The target is citrate lyase ACP from Peptoniphilus grossensis.

Target sequence: MTIKDVKKGDIHIQIESENENTTVELTSPSKLQFGEQIENLIKETVKKCTDKNYNIIAIDNGAYDYIIKSRVEYAVFEHEGISDIDWRSLL

Starting nanobody, numbered sequentially along the chain: EVQLVESGGGLVQPGGSLRLSCAASGRTFDIFLVAWFRQAPGQEREFVAGIFWFEGKTLYADSVRGRFTNSRDNSKNTLYLQMNSLRAEDTAVYYCAAVTSFRSGKLLRSDDFSYWGQGTLVTVSS

Every structure and binding outcome here is a prediction from a modelled interface, not a measurement.

## Mutant 1: F29→L/D30→W

In the binder's CDR1, F29 rests against target Y66, while D30 only grazes target K69. Computed binding goes up, and this mutant becomes the template for further swaps.

L29 keeps the Y66 contact, and W30 spreads across target D65, Y66 and K69. Elsewhere, binder T100 gains a backbone hydrogen bond to K69, and binder L108 leaves target I85. The broad indole ring plausibly buries more surface, though neither swap is tested alone.

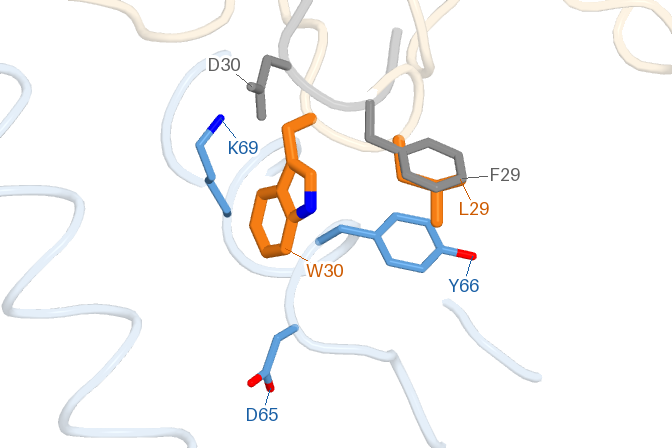
F29→L/D30→W, with old side chains in gray, new ones in orange, and target D65, Y66 and K69 in blue. Only one of the repeated predictions is pictured each time, with dashes for its possible hydrogen bonds; the description keeps to bonds found in a majority of the models.

## Mutant 2: F32→H/K57→L

F32 in CDR1 sits against target E73, and K57 in CDR2 brushes target Y74. The pair is expected to hurt badly, so the template stays.

No reliable binding pose emerges. A smaller, more polar ring may fit position 32 poorly, but there are no contacts to confirm it.

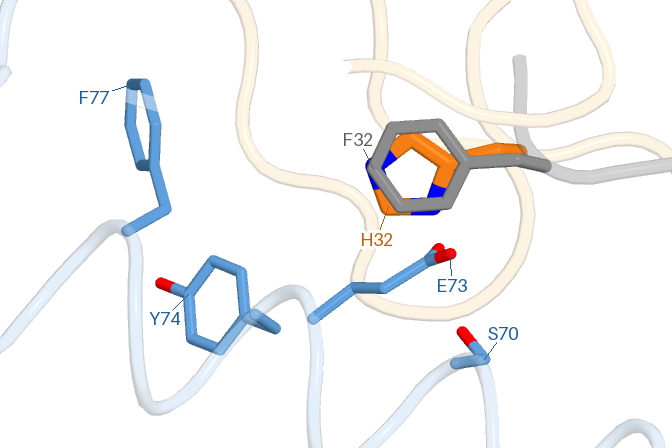
F32→H beside target S70, E73, Y74 and F77.

## Mutant 3: K57→Y/T100→I/L108→I

Binder K57 lightly touches target Y74. In CDR3, T100 makes a backbone hydrogen bond to target K69, and L108 leans on target W87. Computed binding goes down steeply, and the swaps are dropped.

I100 and I108 keep those contacts, while Y57 finds no steady partner. Binder R103 gains target K48, but binder F54 and F102 lose target I67 and V76, respectively. Looser hydrophobic packing may be the cost.

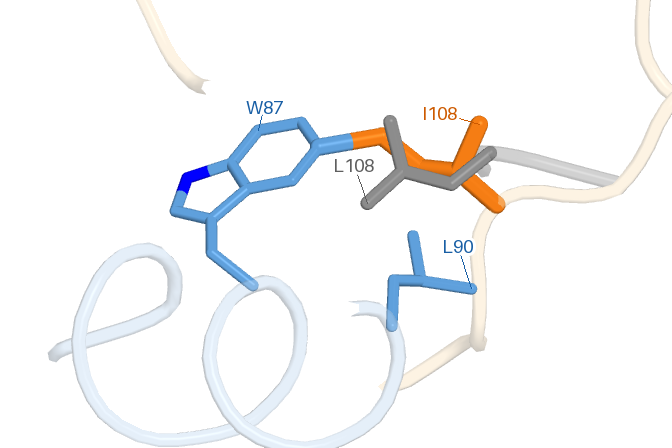
L108→I near target W87 and L90, with the old binder overlaid on the new pose.

## Mutant 4: L29→F/E55→R

Binder L29 touches target Y66, while E55 in CDR2 forms a salt bridge with target R71 and lies against Y74. These swaps are expected to hurt and are not kept.

The binder shifts, bringing F29 onto target L41, D65 and K69 and costing binder T100 its hydrogen bond. R55 only skims Y74. Putting a positive charge where an acid paired with target R71 is a likely contributor.

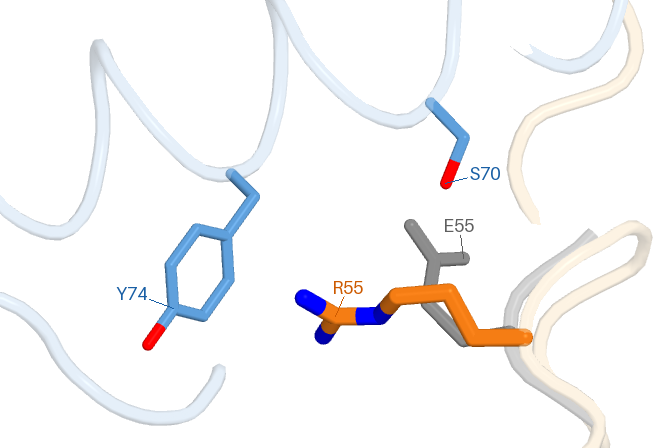
E55→R near target S70 and Y74, with the old binder overlaid on the new pose.

## Mutant 5: F32→W/S104→T

Binder F32 contacts target E73. S104 in CDR3 hydrogen-bonds to target E80 and, backbone to backbone, to C49. Computed binding goes down, leaving the template as it is.

Both new residues add contacts: W32 reaches target F77, and T104 hydrogen-bonds to target T50. Yet binder F54 loses target I67 and S70, and binder F102 loses target V76. The extra bulk may unseat other parts of the interface.

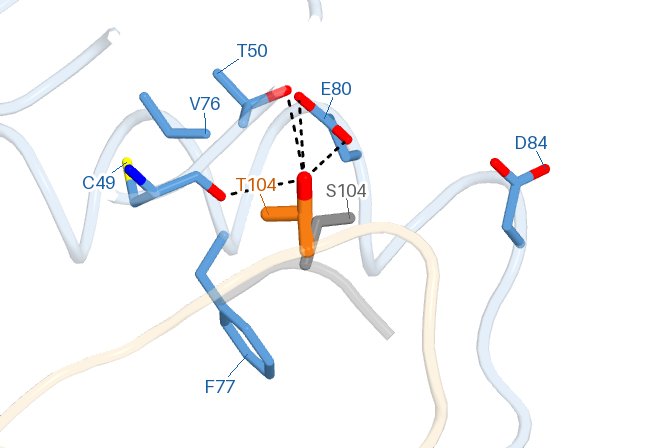
S104→T among target C49, T50, V76, F77 and E80.

## Mutant 6: F32→Y/F52→L

Binder F32 meets target E73, and F52 in CDR2 nestles against target Y74 and F77. Together the swaps are expected to hurt severely, and both are discarded.

The complex has no dependable pose to inspect. Leucine may be a poor substitute for a flat ring against the target's aromatics, and tyrosine's hydroxyl may not suit position 32.

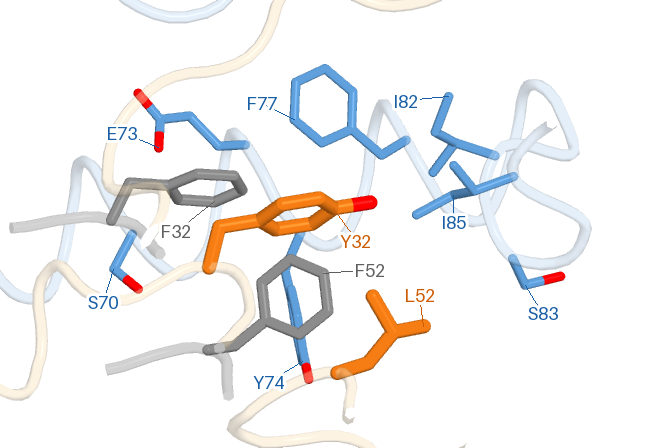
F32→Y/F52→L with target residues including E73, Y74 and F77.

## Mutant 7: F54→H/V99→A

F54 in CDR2 covers target Y66, I67 and S70, whereas V99 in CDR3 has no lasting target contact. Computed binding goes up sharply, making this the new template.

H54 keeps the packing and adds a backbone hydrogen bond to target R71, while neighbouring E55 settles against target S70. Histidine's compact, polar ring may suit this partly polar patch. A99 still has no steady partner, but it could contribute by changing how CDR3 sits.

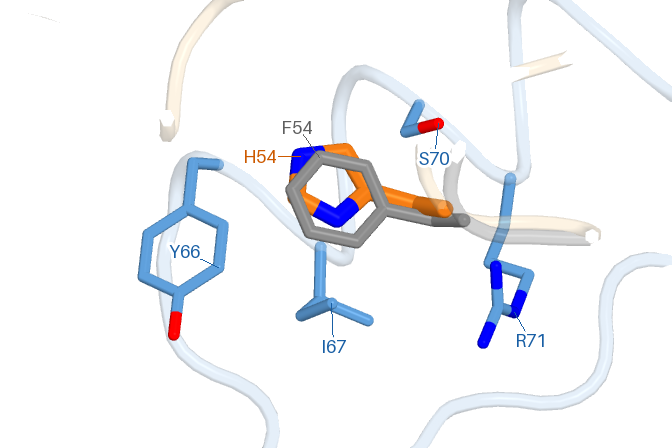
F54→H against target Y66, I67, S70 and R71.

## Mutant 8: W30→D/H54→Y/E55→P

Binder W30 covers target D65, Y66 and K69. Between them, binder H54 and E55 engage target Y66, I67, S70, R71 and Y74. Computed binding goes far down, and the template stands.

The binder cannot be placed with confidence. Losing both the indole surface and the salt bridge to R71 is a plausible cause, and proline may also strain CDR2.

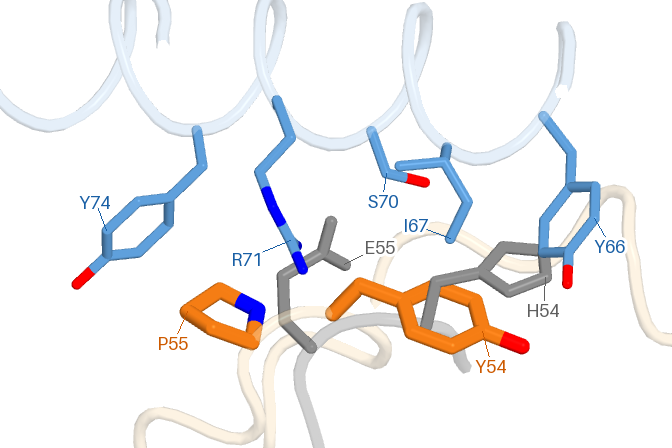
H54→Y/E55→P beside target Y66, I67, S70, R71 and Y74.

## Mutant 9: S110→A/D111→E

Neither S110 nor D111, both late in CDR3, touches the target consistently. Computed binding is essentially unchanged, so the swaps are not adopted.

The new residues also stay out of the interface, which probably explains why these mild changes matter so little.

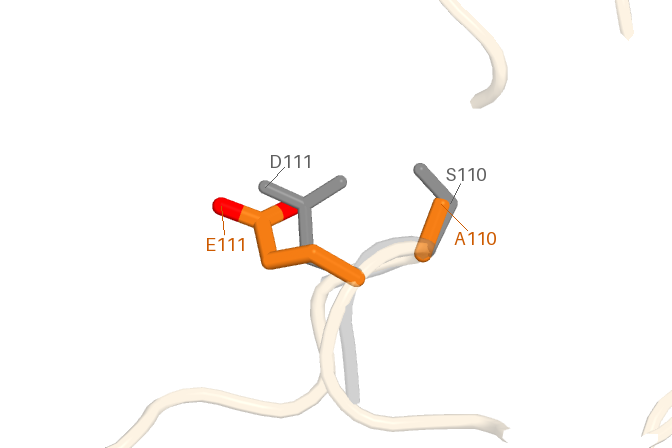
S110→A/D111→E, with no target residue close enough to draw.

## Mutant 10: D111→E/D112→M/F113→Y

All three CDR3 residues lack a steady target contact. The combination is expected to help, and it becomes the template.

The contacts do not explain the gain. None of the new residues engages the target, binder E55 loses its packing against target S70, and binder R103 loses a hydrogen bond to target K47. An indirect effect on loop shape or overall charge is possible.

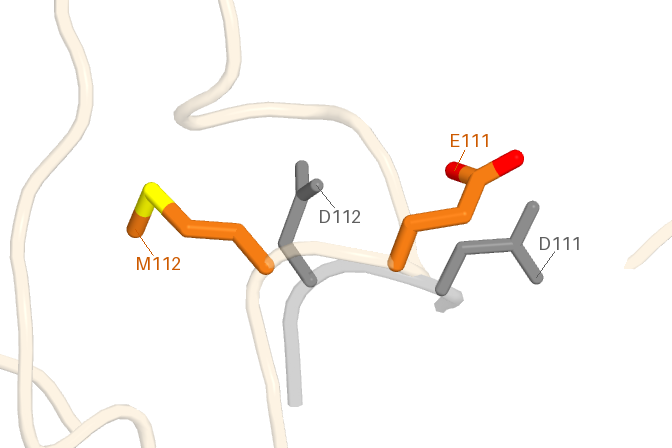
D111→E/D112→M, with no target residue near enough to show.

## Mutant 11: F32→Y/F52→T

Binder F32 now lies against target E73 and Y74, and binder F52 against target Y74 and F77. Down goes computed binding, by a wide margin, and neither swap is kept.

Y32 retains only E73, and T52 only Y74. Binder H54 also loses target I67 and its hydrogen bond to R71. Threonine is probably too small to span the target's aromatic pair, though Y32 may share the blame.

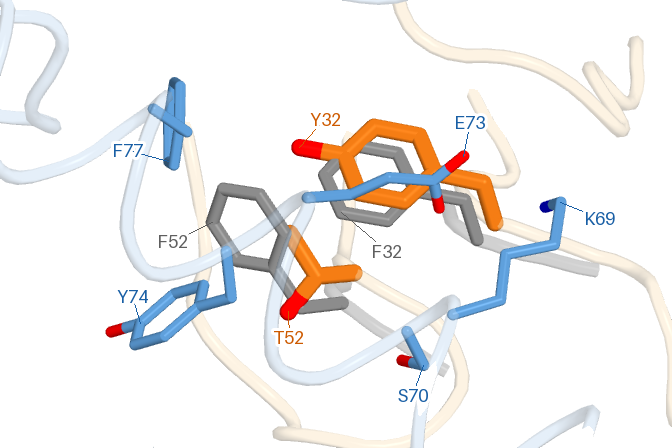
F32→Y/F52→T near target K69, S70, E73, Y74 and F77.

## Mutant 12: L108→K/R109→H

In CDR3, L108 touches target L90, while R109 has no regular partner. The swaps are expected to make little difference, and the template is retained.

The pose shifts, and neither new residue holds on to the target. The L90 contact therefore looks dispensable.

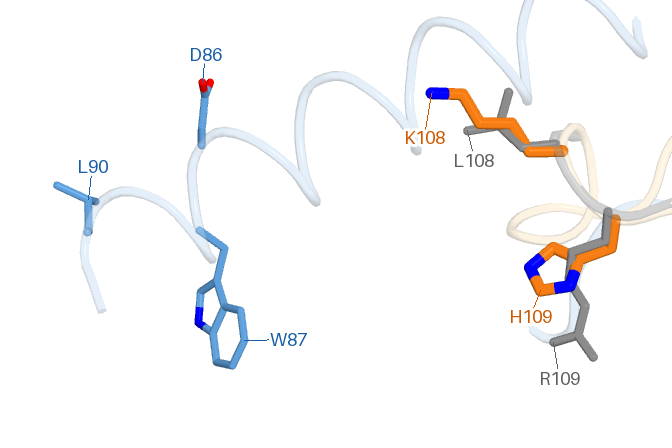
L108→K/R109→H near target D86, W87 and L90.

## Mutant 13: L59→H/R103→L

L59 in CDR2 just reaches target F77. R103 in CDR3 forms a salt bridge with target D51, hydrogen-bonds to the K48 backbone and lies along C49 and T50. This mutant is expected to hurt greatly and is set aside.

In a shifted pose, H59 picks up target L90 and L91, but L103 merely grazes K48 and C49. Leucine offers neither arginine's charge nor its side-chain hydrogen bonds, a loss that likely outweighs the new contacts.

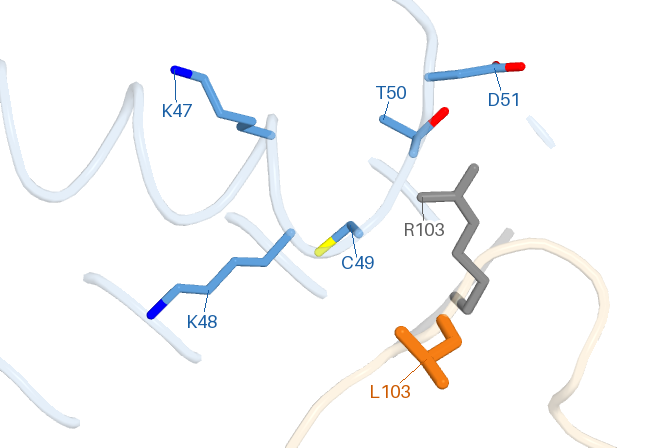
R103→L beside target K47, K48, C49, T50 and D51.

## Mutant 14: F102→S/R103→A

F102 in CDR3 sits among target C49, E73, V76 and F77, while binder R103 grips the target from K48 to D51. Computed binding goes down heavily, so the template stays.

S102 and A103 make only glancing contacts. Such short side chains presumably leave the hydrophobic patch unfilled, and the salt bridge is gone.

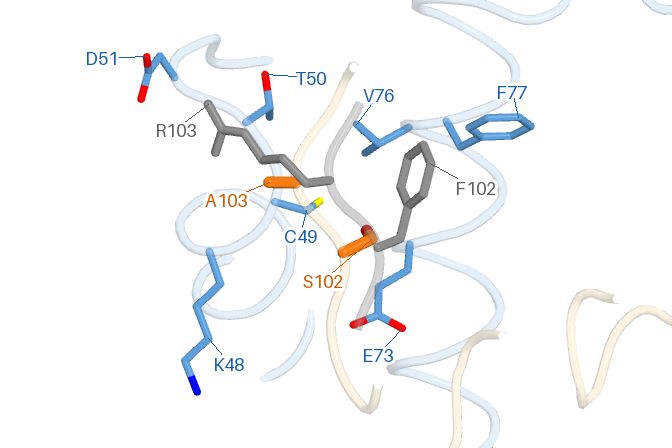
F102→S/R103→A with target residues including C49, D51, E73, V76 and F77.

## Mutant 15: E55→P/F102→L

Binder E55 hydrogen-bonds to target S70, pairs with R71 and touches Y74. Binder F102 contacts target C49, E73, V76 and F77. These swaps are expected to hurt a great deal and are dropped.

The binder moves, with P55 keeping only Y74 and L102 only F77. Contacts gained elsewhere apparently cannot compensate. Proline cannot replace the acid's polar interactions, and leucine may be too small for the site despite being hydrophobic.

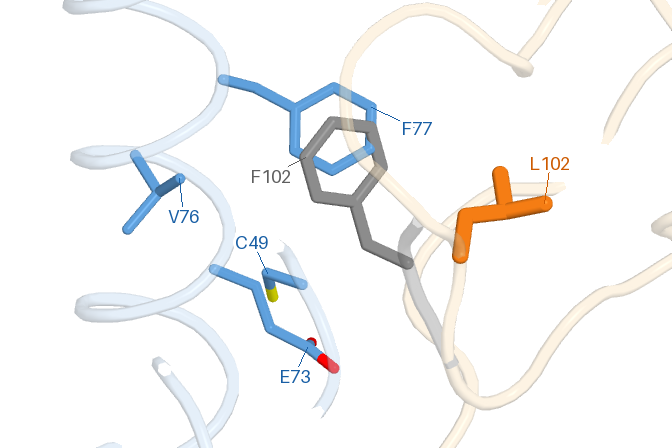
F102→L among target C49, E73, V76 and F77.

## Mutant 16: L108→V/R109→F

Binder L108 rests on target L90, and binder R109 has no stable contact. Computed binding holds about level, and the template is unchanged.

V108 only brushes target D84, and F109 finds no steady partner. This stretch of CDR3 again appears to contribute little.

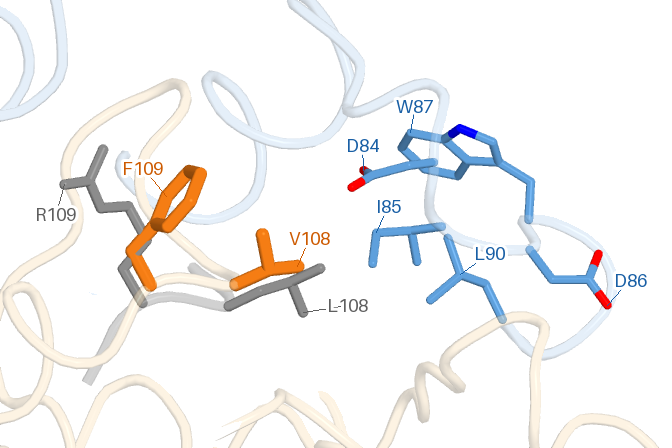
L108→V/R109→F near target D84, I85, D86, W87 and L90.

## Mutant 17: F52→Y/S104→T

Binder F52 presses against target Y74 and F77, and binder S104 hydrogen-bonds to target C49 and E80. Computed binding goes down sharply, and the swaps are not kept.

Y52 and T104 preserve those contacts, and binder K57 gains a salt bridge with target E78. However, binder H54 loses target I67 and its hydrogen bond to R71. As in mutant 5, which also carries T104, added bulk may disturb the fit at position 54.

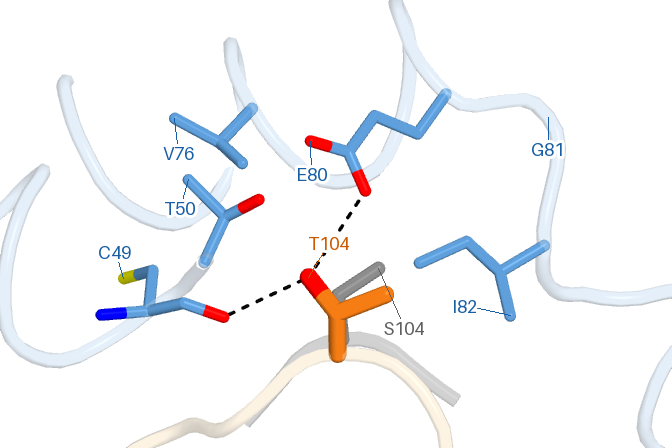
S104→T with target residues including C49, T50, V76 and E80.

## What this target wants

The best design is mutant 10, which carries F29→L/D30→W/F54→H/V99→A/D111→E/D112→M/F113→Y. Its computed binding is far above that of the starting nanobody, and its interface is predicted with confidence.

Final sequence: EVQLVESGGGLVQPGGSLRLSCAASGRTLWIFLVAWFRQAPGQEREFVAGIFWHEGKTLYADSVRGRFTNSRDNSKNTLYLQMNSLRAEDTAVYYCAAATSFRSGKLLRSEMYSYWGQGTLVTVSS

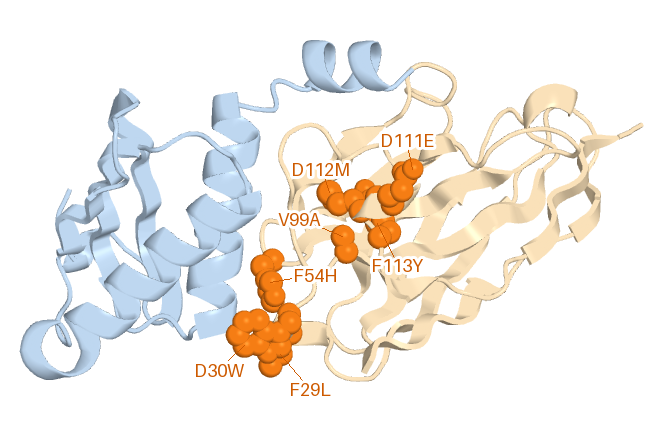
The final complex, with the target in pale blue, the binder in pale orange and side chains that differ from the start as orange spheres.

The predictions favor a binder that lays rings along the target's helical surface from D65 to F77. That means tryptophan at binder position 30 beside leucine at 29, histidine at 54, and phenylalanine at 32, 52 and 102. They also favor matched polar groups: an acid at binder position 55 for target R71, arginine at 103 for target D51 and the K48 backbone, and a small serine at 104 for target C49 and E80.

Because the swaps come in groups, these single-position preferences are inferences. Binder positions 108 to 113 look the most open to change. Elsewhere, the predictions argue against shrinking or enlarging the three phenylalanines, removing either salt bridge, or adding bulk at 104, even when a swap brings new contacts of its own.